User: The target is B9 domain-containing protein 2: MAEVHVIGQILDAEEFSDTSLFCKWLMKVGGGWKVVEGEISGQTQTDTSSLSKTYFCHPIDVHLSTKTIQNWPKIHLEVWHLDNYDRQEIRGYGTTFIPSTPGSHLVKCLIWKPQGSTKDEIMQKFLGGGIQLKSLSTLDNPLDLMKLHTVSMGIVNLRLNIILRHFDKFGITC

The starting minibinder is: MDDIWEIADQFARLAQELERAGRDDDADFVIRVYRRAFVRAIRSGPPSPAPQRFWARVLEELRRRFADDIERRRQ

Modelled complex:
Amino acid sequence: MAEVHVIGQILDAEEFSDTSLFCKWLMKVGGGWKVVEGEISGQTQTDTSSLSKTYFCHPIDVHLSTKTIQNWPKIHLEVWHLDNYDRQEIRGYGTTFIPSTPGSHLVKCLIWKPQGSTKDEIMQKFLGGGIQLKSLSTLDNPLDLMKLHTVSMGIVNLRLNIILRHFDKFGITC
Amino acid sequence: MDDIWEIADQFARLAQELERAGRDDDADFVIRVYRRAFVRAIRSGPPSPAPQRFWARVLEELRRRFADDIERRRQ
Repeated sequence: MAEVHVIGQILDAEEFSDTSLFCKWLMKVGGGWKVVEGEISGQTQTDTSSLSKTYFCHPIDVHLSTKTIQNWPKIHLEVWHLDNYDRQEIRGYGTTFIPSTPGSHLVKCLIWKPQGSTKDEIMQKFLGGGIQLKSLSTLDNPLDLMKLHTVSMGIVNLRLNIILRHFDKFGITC
Repeated sequence: MDDIWEIADQFARLAQELERAGRDDDADFVIRVYRRAFVRAIRSGPPSPAPQRFWARVLEELRRRFADDIERRRQ
């Protein structure tokens, strides 16, 4: 069975208009994939610094196995703001594929926010408290994403080291 | 810090070399060492030179030992 190790960090957020950000994340694995070891979801700490970047430095350490090269894993992100009254406000969403080649990668994930009637549809799908695993999983539907009118909010940078094992069994050279 | 990421990349390359040499158990071991080293380093708070130097020494020792074993089997 082929294996993928995803080892790295959610590094920082940039180009946001706010500080005091934190990030919720979910690694989406599809049919034919299994989580062998590691957490596939989490929440970063809040960086309350007044710097132009928000630094998370949040570890990712996930071991996957797969029977297929289809349904390649993705990471879904939510960026939240913690205001002066400890209220949490969503600032945007992002989705990026896990890199499919071995080695170290700097991944820039665009964070966006929906507008208008699209915003109402997403709010209805993502309503709930705490970490929104169901909210993050809804970002898997490309047809819903194609219907969105969005505004760019900023970028979350990740550094991911990818190790592929036994992919030659599929006739694939990485 | 770039050094920790360079160390991580070198662990990954060593594991790939071992797999290509048919040394699957050794590749698994290298990956386990790397995962535990990297997670411990980044969970300890801000990076410091001492843990990075320790893991660089571990990597170098593993690289030497496995290179010697591979060369002996070829000869």

Where do they meet?

Expert: Binder helices 1 and 2 lie across the target's β-strands. The binder's A12, I31, Y34 and F38 cover a hydrophobic patch formed by target I7 and I163, with W5, V39, I42 and R43 packing nearby. Binder R35 forms salt bridges with target E37 and D61, while binder E19, D24 and D28 pair with target R165. Every structure and binding outcome here is computed, not measured.

User: Is the D24Q, R35N, F38Y variant predicted to weaken or strengthen the association with the target?

Expert: It weakens it greatly, and no reliable binding pose emerges. D24Q and R35N remove the charges that pair with target R165, E37 and D61, while F38Y adds a hydroxyl to a ring resting on target I7. Lost charge pairing is a plausible cause, but the effects can't be separated.

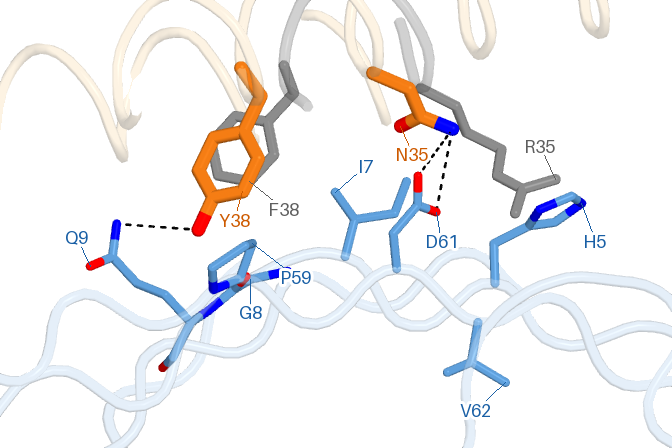
R35N and F38Y near target I7, P59 and D61, with old side chains gray, new ones orange and target residues blue. These views use one predicted model apiece and draw its polar contacts as dashes; the discussion ignores those that don't recur across predictions.

User: Should R35V alone be considered a downgrade from the current lead?

Expert: Yes, a predicted downgrade, with no dependable pose. Arginine lays its long stem against target I7 and offers its charged tip to E37 and D61. Valine is short and neutral, so the loss probably reflects missing reach and charge.

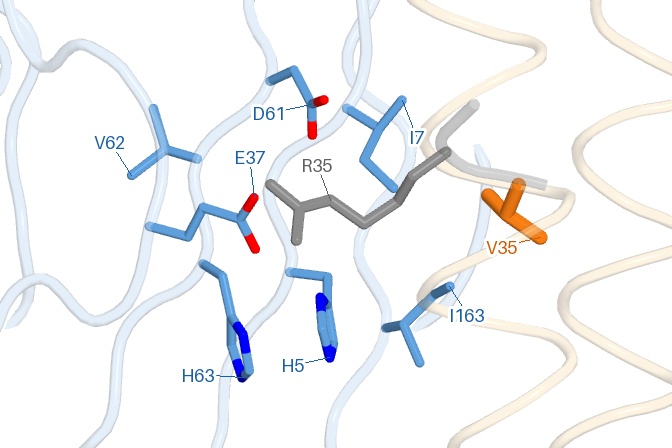
R35V overlaid on the earlier design's pose, near target I7, E37 and D61.

User: Can W5Y, E19H, R35Y out-bind the current lead?

Expert: No, it is predicted to fall far short, and its placement is uncertain. W5Y shrinks the ring that lies on target G8, Q9 and R159. E19H gives up the acid facing target R165, and R35Y again removes the positive charge. Any of these could contribute.

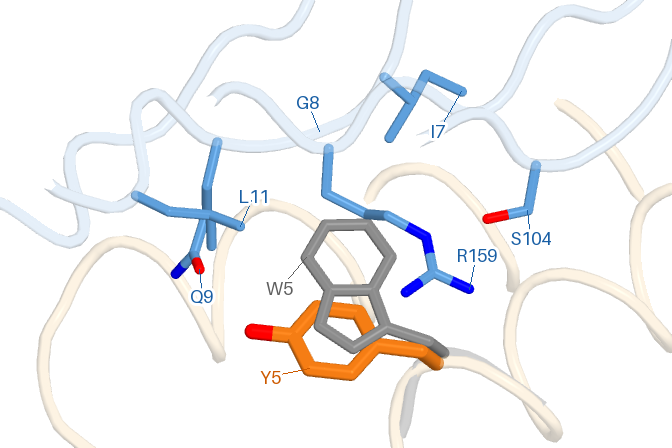
W5Y overlaid on the earlier design's pose, near target G8, Q9 and R159.

User: Does D28L, I31V, R35E weaken or strengthen the modelled association?

Expert: It weakens it sharply, leaving no trustworthy pose. D28L removes a partner of target R165, and I31V trims a side chain nestled against target H5, I163 and R165. R35E puts an acid beside the target's acidic E37 and D61, probably turning attraction into repulsion.

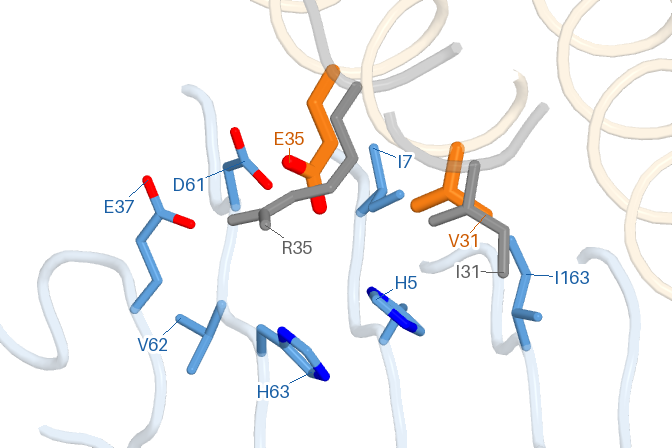
R35E and I31V near target H5, E37, D61 and I163.

User: Is E19N, A27E, F38V a downgrade?

Expert: Yes, a predicted downgrade, without a settled pose. Binder E19 pairs with target R165 and hydrogen-bonds to the H166 backbone, and asparagine is shorter and uncharged. F38V reduces the surface covering target I7. A27 only grazes R165, and an acid there apparently doesn't compensate.

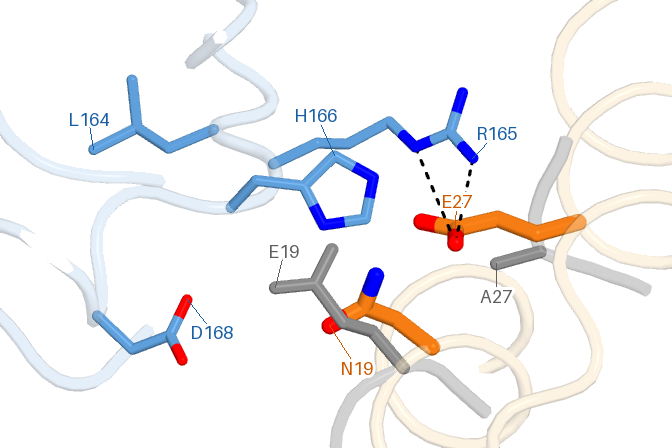
E19N and A27E near target R165, H166 and D168.

User: Can E19Q, I31F, I42T out-bind the current lead?

Expert: No, it falls well short in the prediction, which can't place it with confidence. E19Q keeps the length but loses the charge for target R165. I31F may crowd the space by target H5 and I163, and I42T offers target Q9 and P59 a smaller, more polar surface.

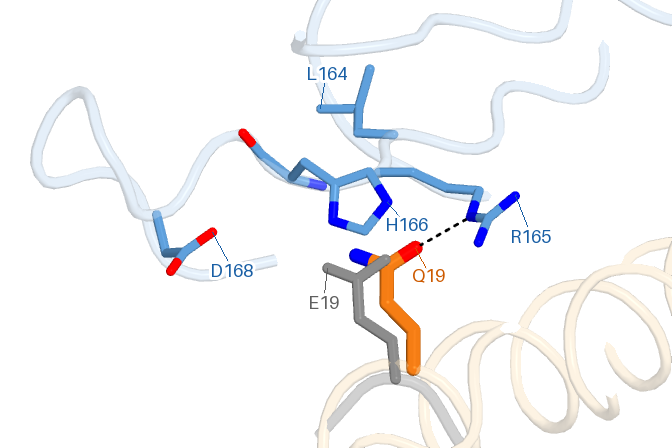
E19Q near target R165, H166 and D168.

User: What about A8K, A27S, R43K: weaker or stronger?

Expert: Much weaker, by prediction, with no clear pose. Binder A8 sits close enough for a backbone hydrogen bond to target N161, so lysine may not fit. A27S, at the fringe of target R165, and R43K, against target P59, look milder, though none is tested alone.

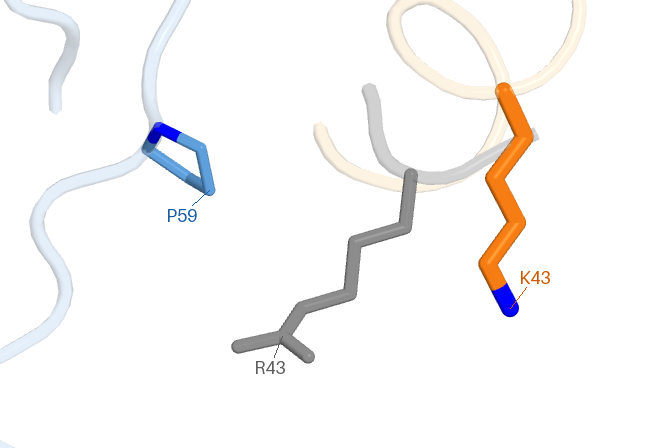
R43K beside target P59.

User: Should A8G, D9Q, Y34D count as a downgrade?

Expert: Yes, a large predicted downgrade, and the pose is unresolved. Y34D swaps a ring covering target I7 and I163 for a small acid, which is usually costly to bury. A8G may loosen helix 1 beside target N161, and D9Q alters a light contact with target G103, S104 and N161.

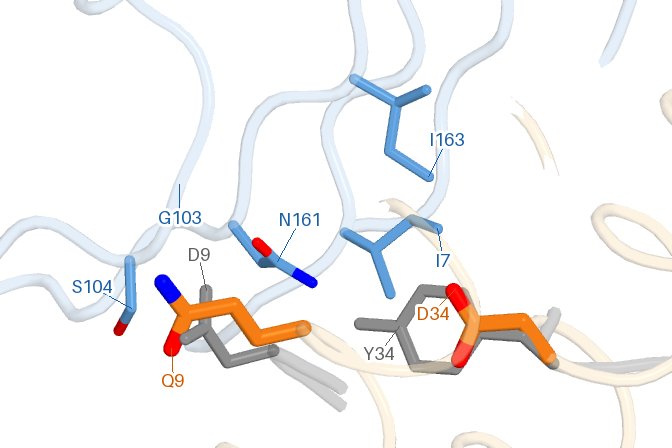
Y34D and D9Q near target I7, S104, N161 and I163.

User: Can Q16F alone out-bind the current lead?

Expert: No, it is predicted to fall short, with no convincing pose. Binder Q16 only brushes target P102 and L164. Phenylalanine replaces its polar amide with a bulky ring, but such slight contacts don't explain the loss.

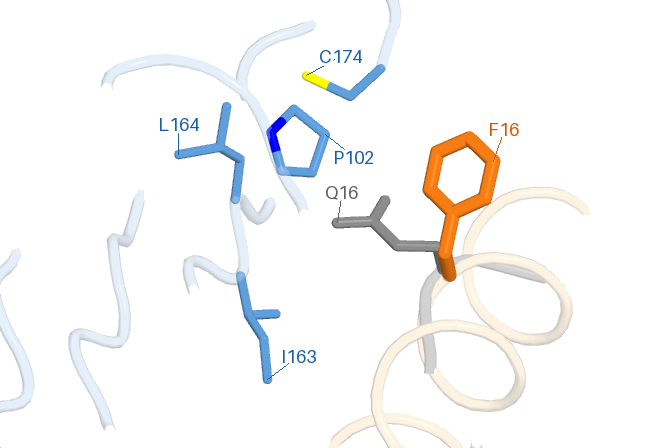
Q16F near target P102, L164 and C174.

User: Does Q16F combined with Y34F and F38M weaken or strengthen predicted binding?

Expert: It does neither, so the starting design remains the current lead. F16 rests on target C174, F34 keeps I7 and I163 covered while reaching N161, and M38 still meets I7. Binder W5, V39 and I42 also gain contact with target N161, P59 and C57, respectively. Keeping positions 34 and 38 hydrophobic seems tolerated, though which change offsets Q16F is unclear.

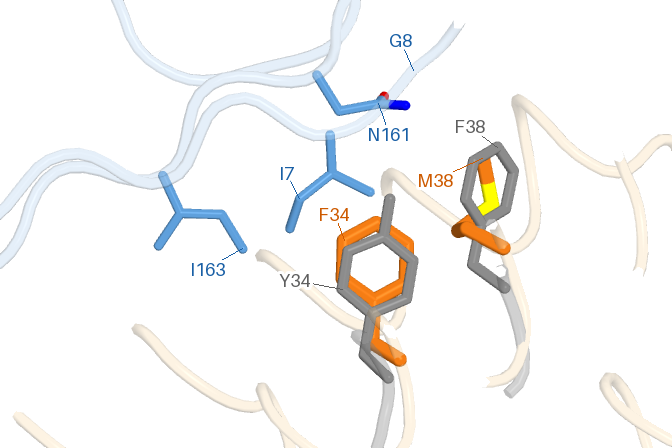
Y34F and F38M near target I7, N161 and I163.

User: Is A12E, Q16N, Y34K a downgrade?

Expert: Yes, a steep one in the prediction, with no reliable pose. A12E and Y34K bring charges to positions that lie on target I163 and, for Y34, I7. That hydrophobic patch probably can't make up for the water those charges would shed. Q16N also shortens a side chain at the rim.

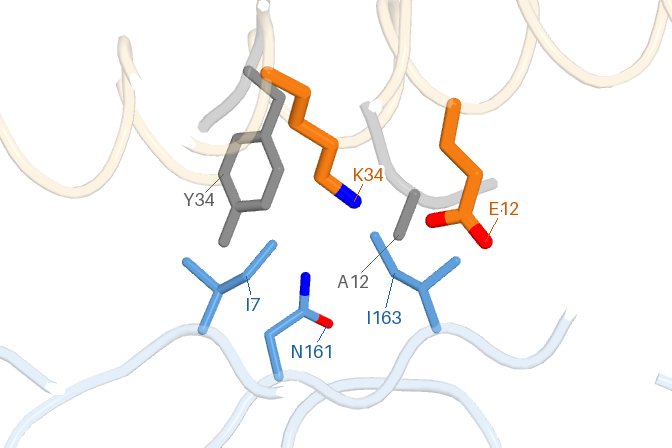
Y34K and A12E near target I7, N161 and I163.

User: Can W5E, D28W, Y34V out-bind the current lead?

Expert: No, it is expected to fall far short, and no firm pose appears. W5E and Y34V strip away broad rings that lie on target G8, Q9 and R159 and on I7 and I163. D28W puts bulk where an acid pairs with target R165. Packing and charge pairing probably both suffer.

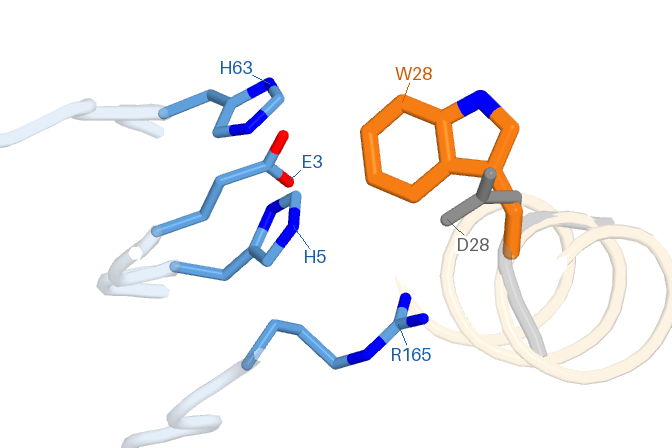
D28W overlaid on the earlier design's pose, near target E3, H5 and R165.

User: Does A12F, I31V, R35L weaken or strengthen the modelled association?

Expert: It weakens it greatly, leaving the pose in doubt. A12F may be too large against target I163, while I31V withdraws some packing from that same residue. Leucine at 35 could still touch target I7 but can't form salt bridges with E37 or D61.

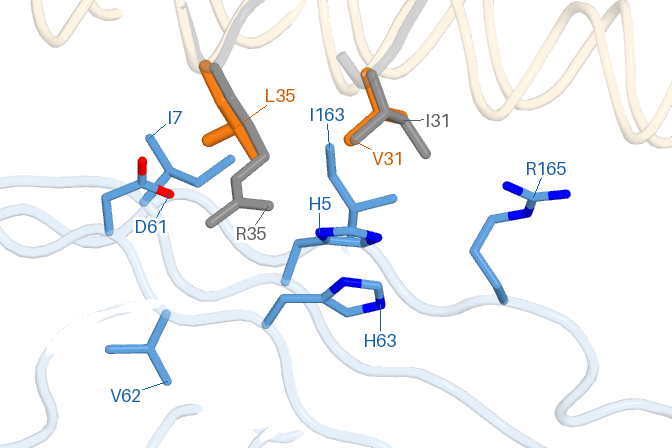
R35L and I31V overlaid on the earlier design's pose, near target I7, D61 and I163.

User: Should D26K be considered a downgrade?

Expert: No, a predicted upgrade, and it becomes the current lead. Neither residue at this helix 2 position makes lasting contact with the target, so contacts don't explain the gain. A lysine might ease repulsion within the binder's acidic stretch from D24 to D28, but that is conjecture.

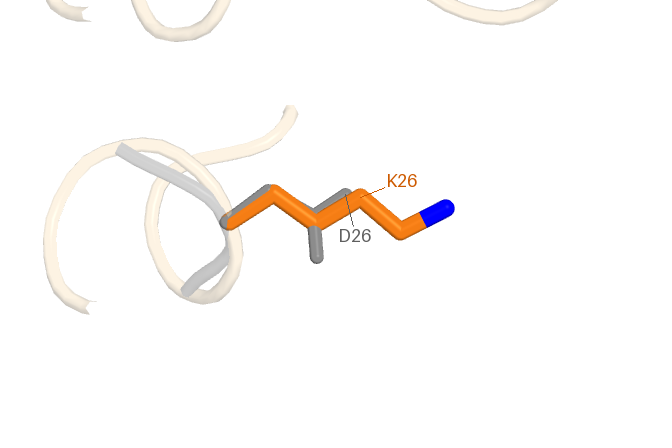
D26K, with no target residue close enough to be drawn.

User: Can adding A12G, Y34H, V39M out-bind the current lead?

Expert: Yes, by a wide predicted margin, and all three are carried forward. G12 only skims target I163, where alanine rests against it. H34 gives up I163 but retains the I7 contact and the N161 hydrogen bond that Y34 has in the D26K design. The longer M39 reaches target P59 as well as D61, while binder A8 loses its backbone hydrogen bond to N161. Smaller residues at 12 and 34 may let the helices settle as methionine extends the packing, but no single mutation can be credited.

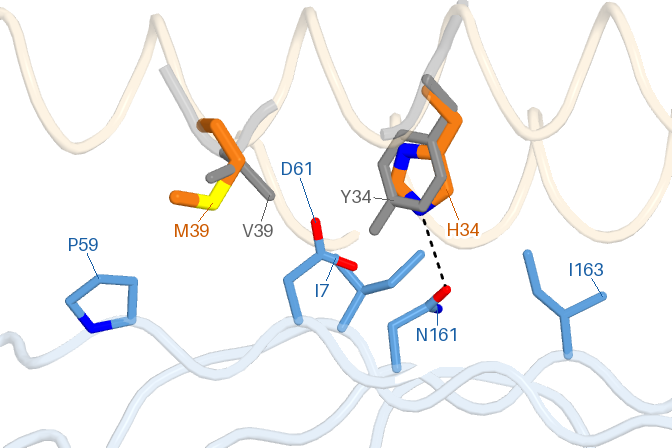
Y34H and V39M near target I7, P59, D61 and N161.

User: On this background, does Q16F weaken or strengthen predicted binding?

Expert: Neither, so the current lead keeps Q16. Here the glutamine hydrogen-bonds to the target's L164 backbone and touches C174. Phenylalanine keeps only the C174 contact, and binder R20 loses its hydrogen bond to the C174 backbone. The ring's packing may offset those losses. Since Q16F alone sets the starting design back, its effect seems to depend on context.

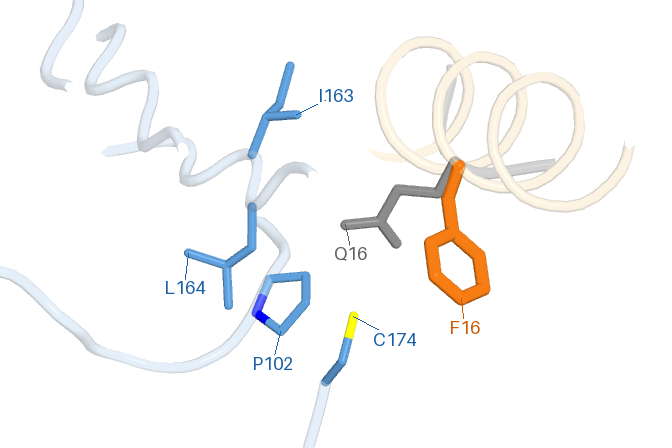
Q16F near target P102, L164 and C174.

User: Is P47G, F54E, W55M a downgrade from the current lead?

Expert: No, a predicted upgrade, and it takes over as the current lead. Position 47 is in a binder loop, and 54 and 55 are in helix 3. None has steady target contact before or after, and binder Q16 stops packing against target C174, so the contacts don't account for the gain. An effect on the binder's own fold is possible.

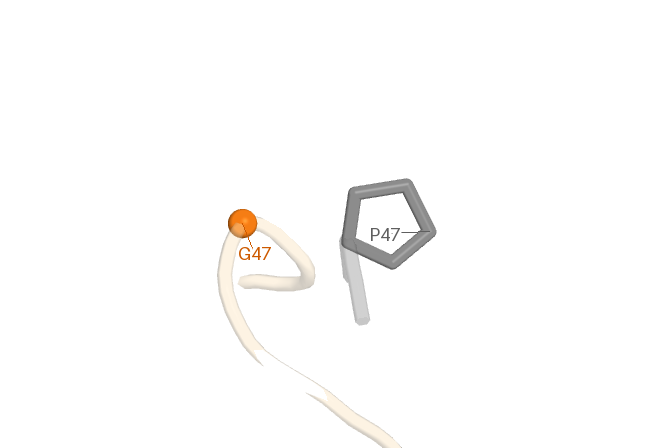
P47G, with no target residue close enough to be drawn.

User: Which design is best overall?

Expert: This last one, carrying A12G, D26K, Y34H, V39M, P47G, F54E and W55M. It is predicted to bind far better than the start, with a confidently modelled interface.

Its sequence is: MDDIWEIADQFGRLAQELERAGRDDKADFVIRVHRRAFMRAIRSGPGSPAPQREMARVLEELRRRFADDIERRRQ

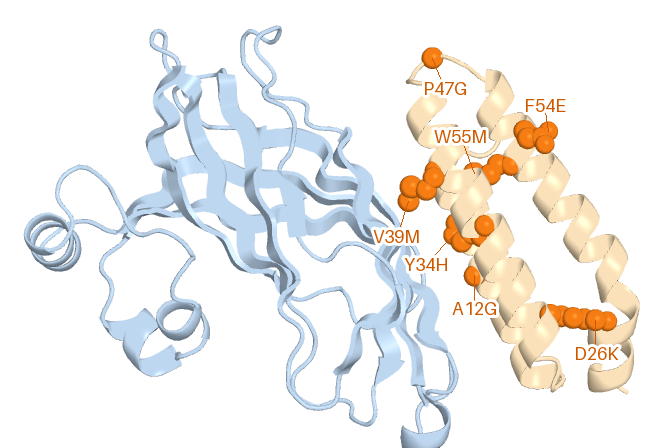
The final complex, with the target pale blue, the binder pale orange and side chains that differ from the start as orange spheres.

User: What does this target want from a binder?

Expert: The predictions favor hydrophobic packing flanked by matched charges. Binder R35 has the most direct support: its long, positive side chain spans target I7, E37 and D61, and every design replacing it fares worse. Acids at binder 19, 24 and 28 pair with target R165, although E19 and D28 also lie near the target's like-charged D168 and E3.

For packing, the favored arrangement has W5 over target G8 and R159, I31 against H5 and I163, a sizeable hydrophobic residue at 38 on I7, and M39 and I42 around P59. Binder 8 and 12 stay small, and 34 holds a ring, histidine in the best design. Binder D9 and H34 hydrogen-bond to target N161, while Q16 and R20 reach the backbone of L164 and C174.

The predictions argue against bulk at 8 or 12, aspartate or lysine at 34, and removing the charges that face the target's R165, E37 and D61. Most of that evidence comes from combined mutations, so it is firmer for the pattern than for any one position.